Designing a Minibinder Against a Blue Copper Protein

The target is a blue (type 1) copper domain-containing protein from Hyphomicrobiales.

Target sequence: MQFLRIGLALTTLAVAAPAFADSTVNVKLWDKNGDMNADAKMGLGMPANMSMAMMKIQVDKKVVPAGKVTFDVTNTSKATVHEMIVVPVTDPKKTTLPYISNENRVDEDAAGHLGEVSELDPGKSGSLTLDLKPGFYAVFCNIPDHFMNGMWATIKVQ

Starting binder sequence: MIDLKEPVTVEEALEKGIAKARELLGEGVPFEILFLEDAQGNAVYASFVADDDPDRMYILRFPLEQ

All structures here are modeled, and every effect on binding is a prediction drawn from them rather than a measurement.

The first mutant carries E32S. In the starting binder, our initial parent sequence, E32 lies on the first strand, where it forms a salt bridge with target K62, rests against W152 and T154, and hydrogen-bonds to T154. Predicted affinity falls. Serine only grazes target P92, W152 and T154. It is short and uncharged, so the likely cost is the loss of these interactions with nothing to replace them.

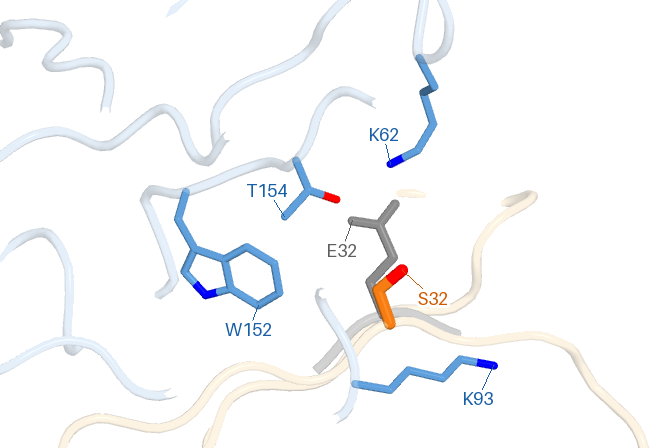
E32S near target K62, K93, W152 and T154, with the old side chain in gray, the new one in orange and target residues in blue. These views use one predicted model apiece and draw its polar contacts as dashes; a bond that most other predictions lack is treated as absent in the text.

E32Y puts an aromatic ring in place of the same glutamate and its link to target K62. This edit is predicted to diminish binding greatly. Tyrosine lies against target P92 and K93, leaving the glutamate's partners behind. Binder Y45 gains a hydrogen bond to target W152, but binder V10 and E37 lose contacts with target T96. The ring seems both to forfeit the charge pair and to unsettle other parts of the interface.

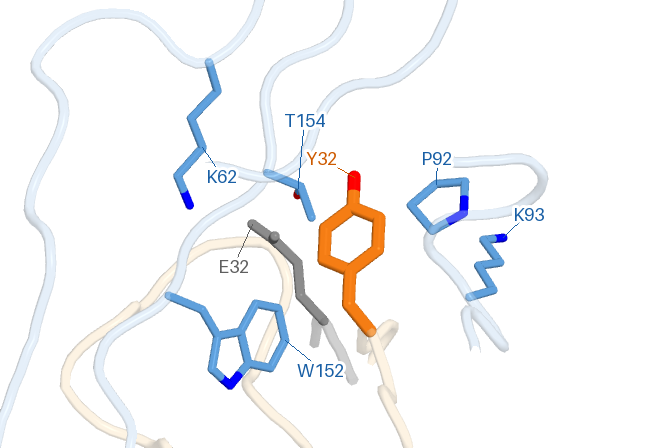
E32Y beside target K62, P92, K93, W152 and T154.

On the binder's second strand, F48H replaces a phenylalanine that touches target M50. The calculation disfavors it. Histidine hydrogen-bonds to target W152 and the backbone of G150, but the M50 contact disappears, as do contacts from other binder residues to target K93, K94 and T95. Polar groups must shed water to bond with a partner, and here the new bonds apparently do not repay the lost packing.

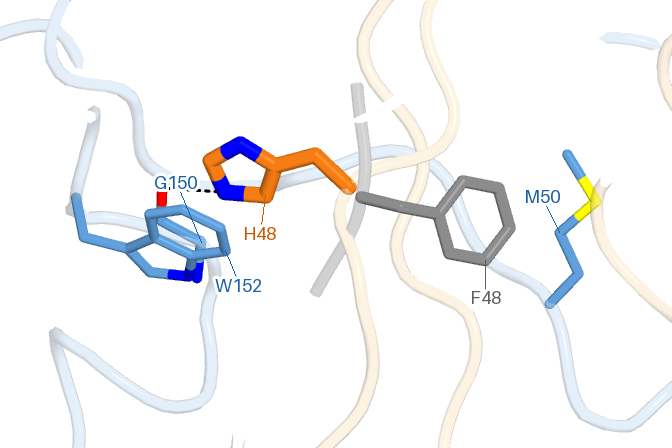
F48H with target M50, G150 and W152.

K20F changes a lysine in the binder's helix that has no consistent partner on the target. The edit is expected to reduce affinity. Phenylalanine reaches target M50, and binder L60 and L64 meet target N49, while binder R61 loses its packing against N49 and binder E32 its packing against target W152. The added hydrophobic contact may come at the expense of a better existing fit.

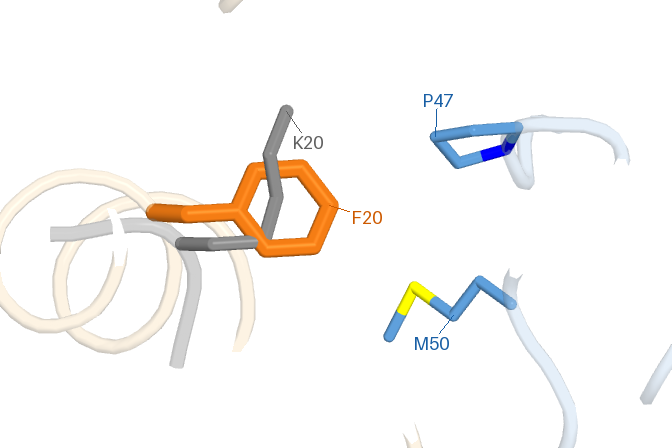
K20F near target P47 and M50.

The next mutant is S47L, at a second-strand serine that sits against target W152 and hydrogen-bonds to it. Predicted affinity falls relative to the parent sequence. Leucine touches target F147 and M148 instead, and its side chain cannot form a hydrogen bond. Although the surroundings are largely hydrophobic, a small polar residue appears to suit the spot beside the tryptophan better.

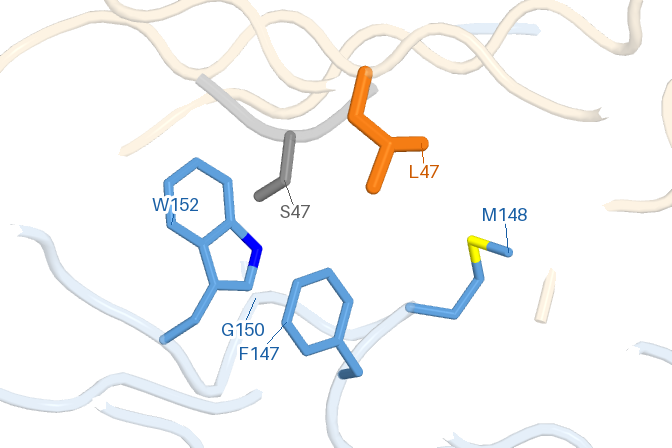
S47L among target F147, M148, G150 and W152.

Y58K alters the binder's third strand, where the tyrosine lies against target M46 and M52. The calculation strongly disfavors this mutant. The model cannot place it reliably on the target, so the lysine's contacts are unknown. A plausible reading is that the methionines accommodate a broad aromatic face much better than a flexible side chain ending in a charge.

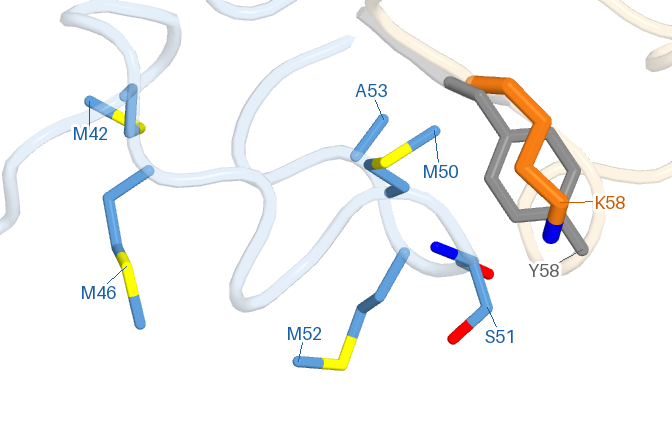
Y58K with target M42, M46, M50, S51, M52 and A53.

Further along that strand, R61V replaces an arginine that leans on target N49 and hydrogen-bonds to it through the backbone. The edit is predicted to diminish binding. Valine preserves the backbone bonds but loses the packing, and binder V10 and I33 part from target T96 and K93. Valine generally suits a strand, yet it is probably too short to cover N49 as arginine does.

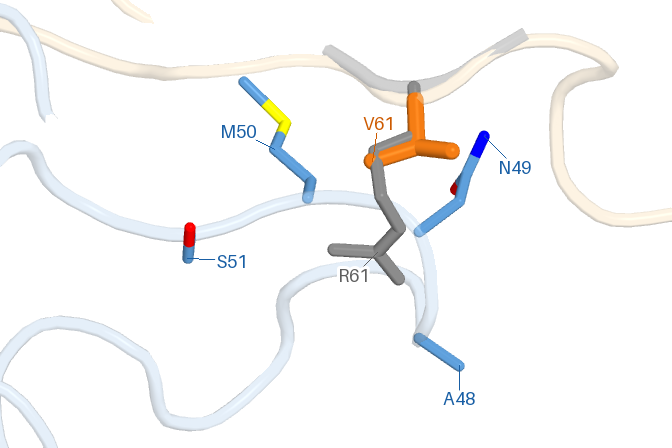
R61V alongside target A48, N49, M50 and S51.

V44L enlarges a second-strand valine that contacts target Y99. This mutant is disfavored by the calculation. Leucine finds no lasting contact with the target. The binder gains contacts with target N49 and T154 but gives up others at K93, K94 and T96, which suggests that the longer, differently branched side chain alters how the two surfaces fit.

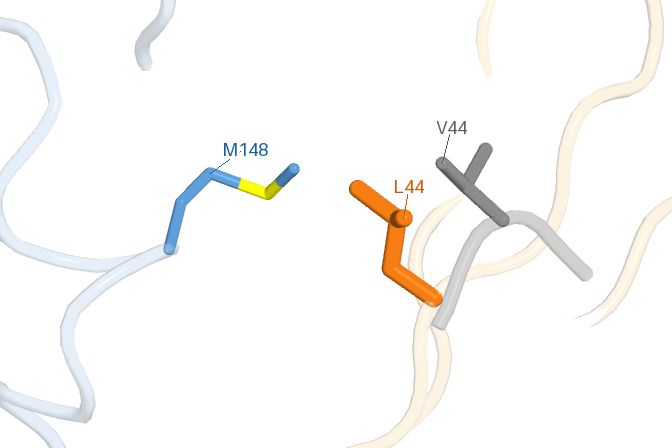
V44L near target M148, with the old binder superimposed on the new pose.

In M57F, the edited third-strand methionine touches target A53, G150 and W152 and shares a backbone hydrogen bond with A53. Predicted affinity falls sharply. Phenylalanine retains all of these interactions, so the contacts do not explain the result. One possibility is that a rigid ring fits poorly where a flexible methionine can adapt.

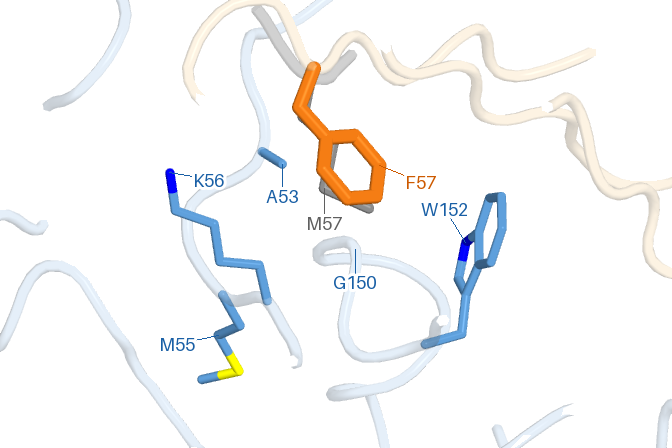
M57F among target A53, M55, K56, G150 and W152.

I18E introduces an acid at a helix position where isoleucine just brushes target K93. The edit is expected to reduce affinity. Glutamate forms no stable contact, even with that lysine. Binder E37 also loses its hydrogen bond to target T96, and binder R61 its packing against target N49. Mere proximity to an opposite charge seems insufficient to secure a salt bridge.

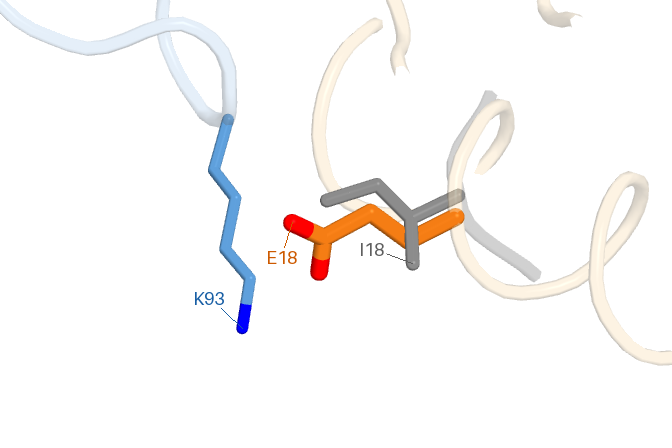
I18E next to target K93.

Also in the helix, L14M replaces a leucine that rests on target K94. Predicted affinity rises, and this mutant becomes the parent sequence. Methionine keeps the K94 contact, while binder F31 now meets target K93 and binder Y45 meets target Y99. The unbranched side chain may conform better to the target loop, letting other parts of the binder settle closer.

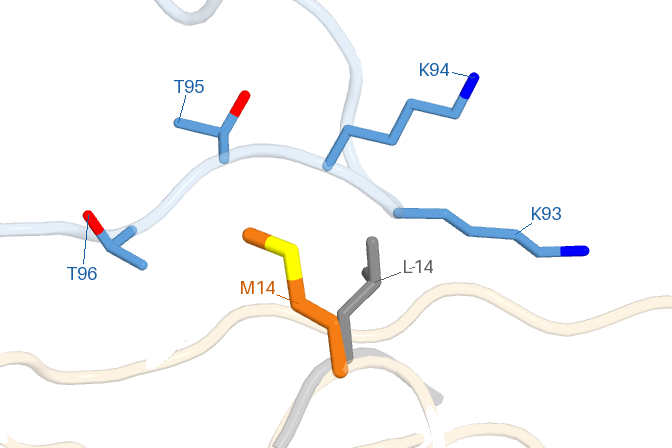
L14M against target K93, K94, T95 and T96.

With L14M in place, M57F is tested again, replacing the methionine that contacts target A53, G150 and W152. The edit is predicted to diminish binding, though less severely than before. Phenylalanine holds the same partners and adds target K56, and binder R61 gains a hydrogen bond to target S51. The contacts again fail to account for the loss, leaving the ring's shape or rigidity as a possible cause.

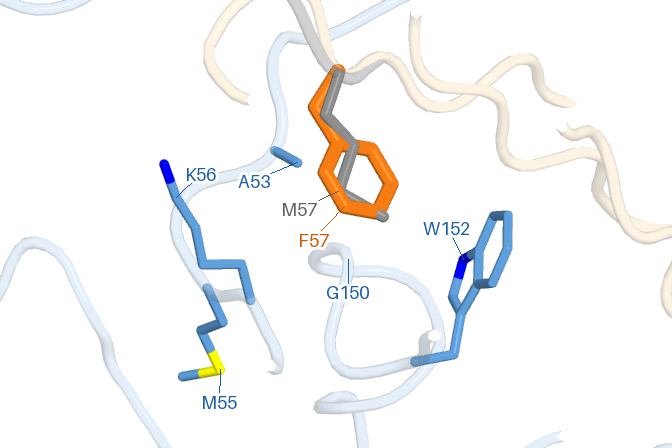
M57F in the L14M binder, with target A53, M55, K56, G150 and W152.

I59V shortens a third-strand isoleucine that touches target A53, M148 and N149 and pairs with the backbone of S51. Predicted affinity is essentially unchanged, and the parent sequence keeps isoleucine. Valine reproduces each of these interactions. Both residues are hydrophobic and branched near the backbone, and the extra carbon of isoleucine appears to add little.

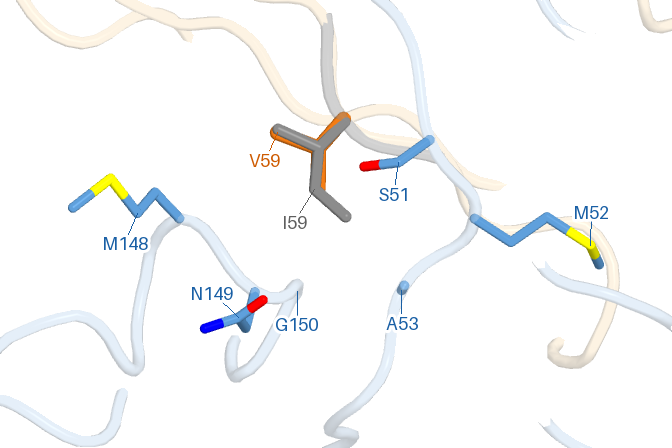
I59V near target S51, A53, M148 and N149.

E32T returns to the glutamate that pairs with target K62, touches W152 and hydrogen-bonds to T154. The calculation neither favors nor disfavors the edit, and it is not retained. Threonine keeps only the W152 contact, but the backbone of binder D51 now hydrogen-bonds to target K62. This substitute partner, absent in the earlier mutants at position 32, may offset the lost salt bridge.

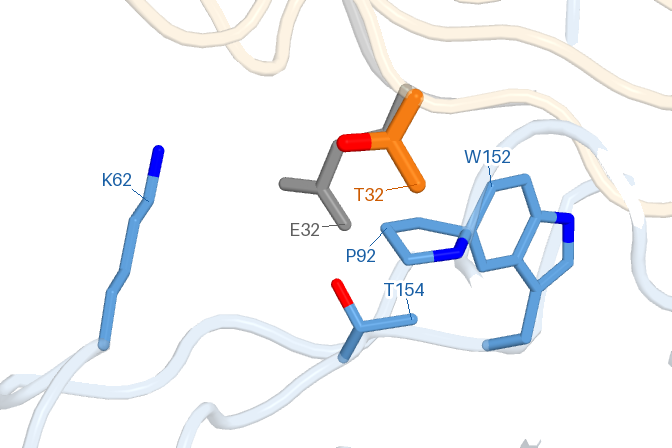
E32T with target K62, P92, W152 and T154.

V10M lengthens a helix residue that sits against target T96. The edit is predicted to boost binding, and it joins L14M in the parent sequence. Methionine still touches T96. Binder I18 now engages target K93, binder L34 reaches target V89, and binder E32 bonds to the backbone of target T154. In exchange, binder F31 and I33 release K93, and binder K20 leaves target M50. The benefit probably comes from a small adjustment in how the binder sits, since position 10 itself gains no partner.

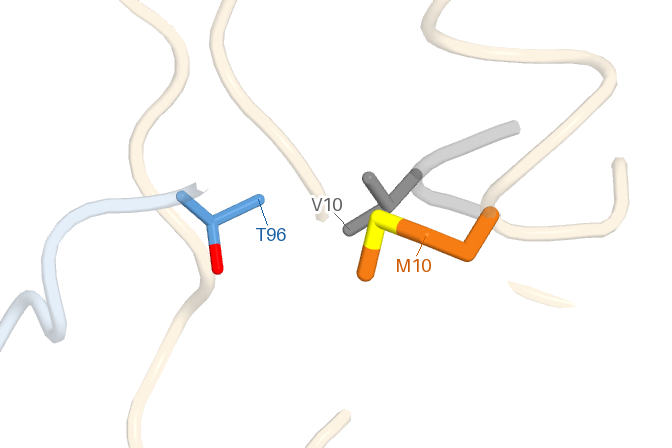
V10M beside target T96.

E32S is now made in this parent sequence, where the glutamate pairs with target K62, touches W152 and bonds to both the side chain and backbone of T154. Predicted affinity holds about level, and E32 stays. Serine rests against target W152, while binder D51 forms a salt bridge with target K62. That replacement may explain why an edit disfavored in the starting binder is tolerated here: the worth of a side chain depends on what can stand in for it.

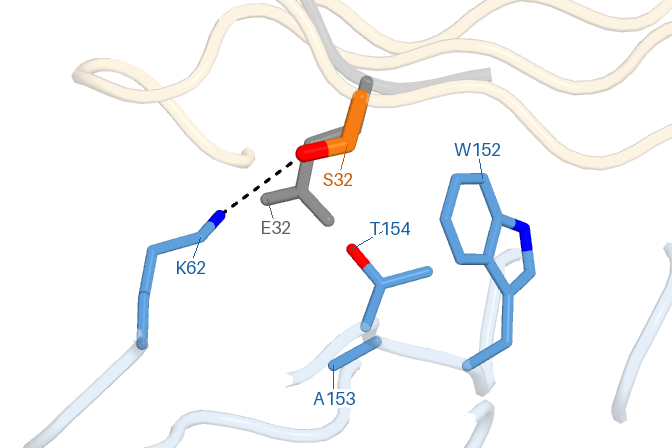
E32S in the V10M/L14M binder, with target K62, W152, A153 and T154.

P54L edits the loop between the binder's second and third strands, where proline contacts target K56. The change is expected to reduce affinity. Leucine touches target Q58 and makes a backbone hydrogen bond to K56, but the binder shifts position. Among the contacts traded away are those of binder M14 with target T95 and binder I18 with target K93. Proline's restricted backbone may help hold the loop in a shape that suits the wider interface.

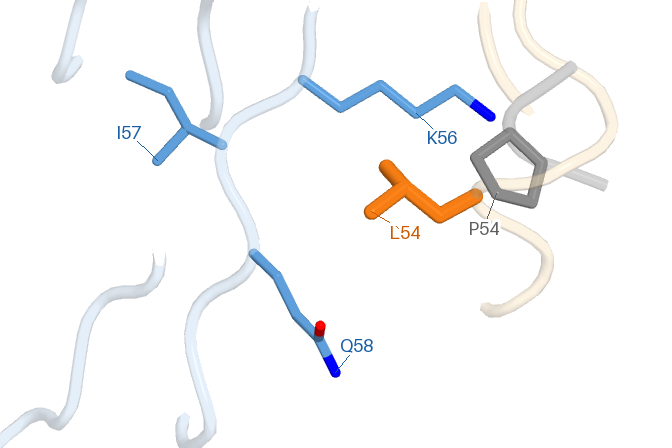
P54L near target K56, I57 and Q58.

On the first strand, D38Y replaces an aspartate that hydrogen-bonds to target S101. Predicted affinity falls steeply. Tyrosine lies against target Y99 and S101 without making that bond, and binder Y45 loses both its contact with Y99 and its own bond to S101. The new ring likely displaces Y45, disrupting a compact polar arrangement.

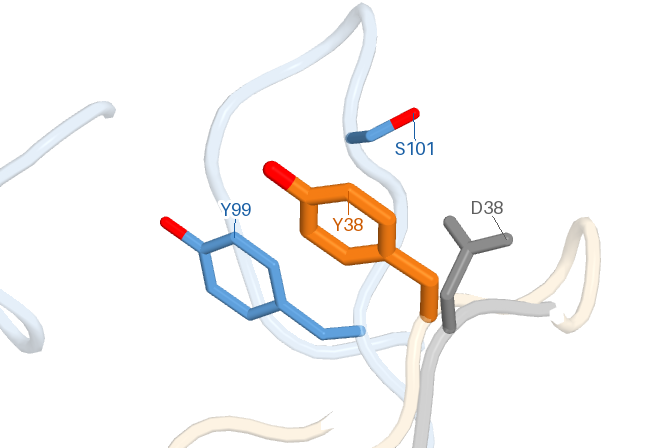
D38Y against target Y99 and S101.

I33M changes a first-strand isoleucine that has only glancing contact with target P92, K93 and W152. The edit is expected to leave affinity about the same and is not carried forward. Methionine skims the same residues, while binder F31 takes over from I18 in touching target K93. Position 33 seems too peripheral for this exchange of hydrophobic side chains to matter.

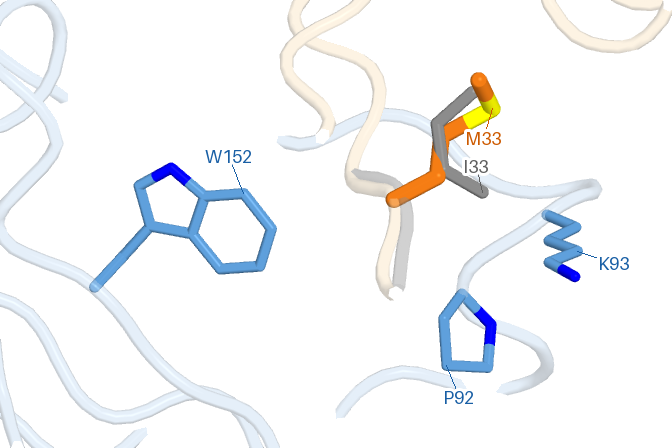
I33M with target P92, K93 and W152.

The best design overall is V10M/L14M. Its predicted affinity is far above that of the starting binder, and its interface is modeled with confidence.

Final binder sequence: MIDLKEPVTMEEAMEKGIAKARELLGEGVPFEILFLEDAQGNAVYASFVADDDPDRMYILRFPLEQ

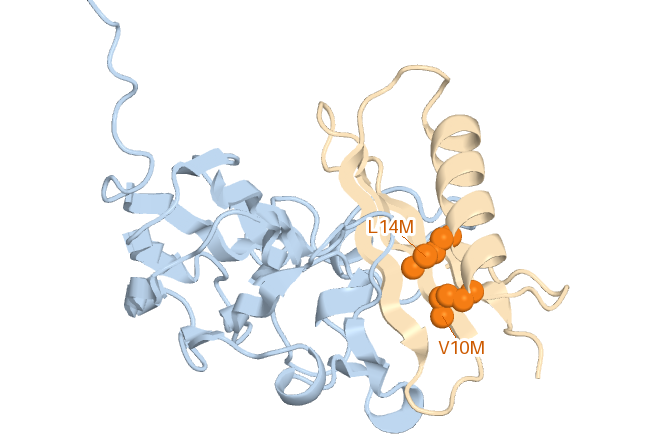
The whole final complex, with the target in pale blue, the binder in pale orange and the V10M/L14M side chains as orange spheres.

For this target, the predictions favor a binder whose first strand and following loop pair with the backbone of target L97 and Y99, through binder F35, E37 and A39. Hydrophobic side chains accompany this pairing, with binder L34 and L36 together covering target V89, Y99, F147 and W152. On the binder's helix, flexible methionines at positions 10 and 14 are preferred to the original branched residues against the target loop from K94 to T96. The third strand does best with methionine at 57, tyrosine at 58, isoleucine or valine at 59 against target M148, and arginine over valine at 61.

The favored polar contacts are binder S47 with target W152, binder D38 and Y45 with target S101, and a partner for target K62, supplied by binder E32 or, in some backgrounds, D51. The calculations argue against added bulk at binder positions 44 and 47, new aromatic rings at 20, 32, 38 and 57, glutamate at 18, lysine at 58, histidine in place of F48, and leucine in place of the loop's P54. Many of these edits create new contacts yet lower predicted affinity, so each new contact should be weighed against the fit it may disturb.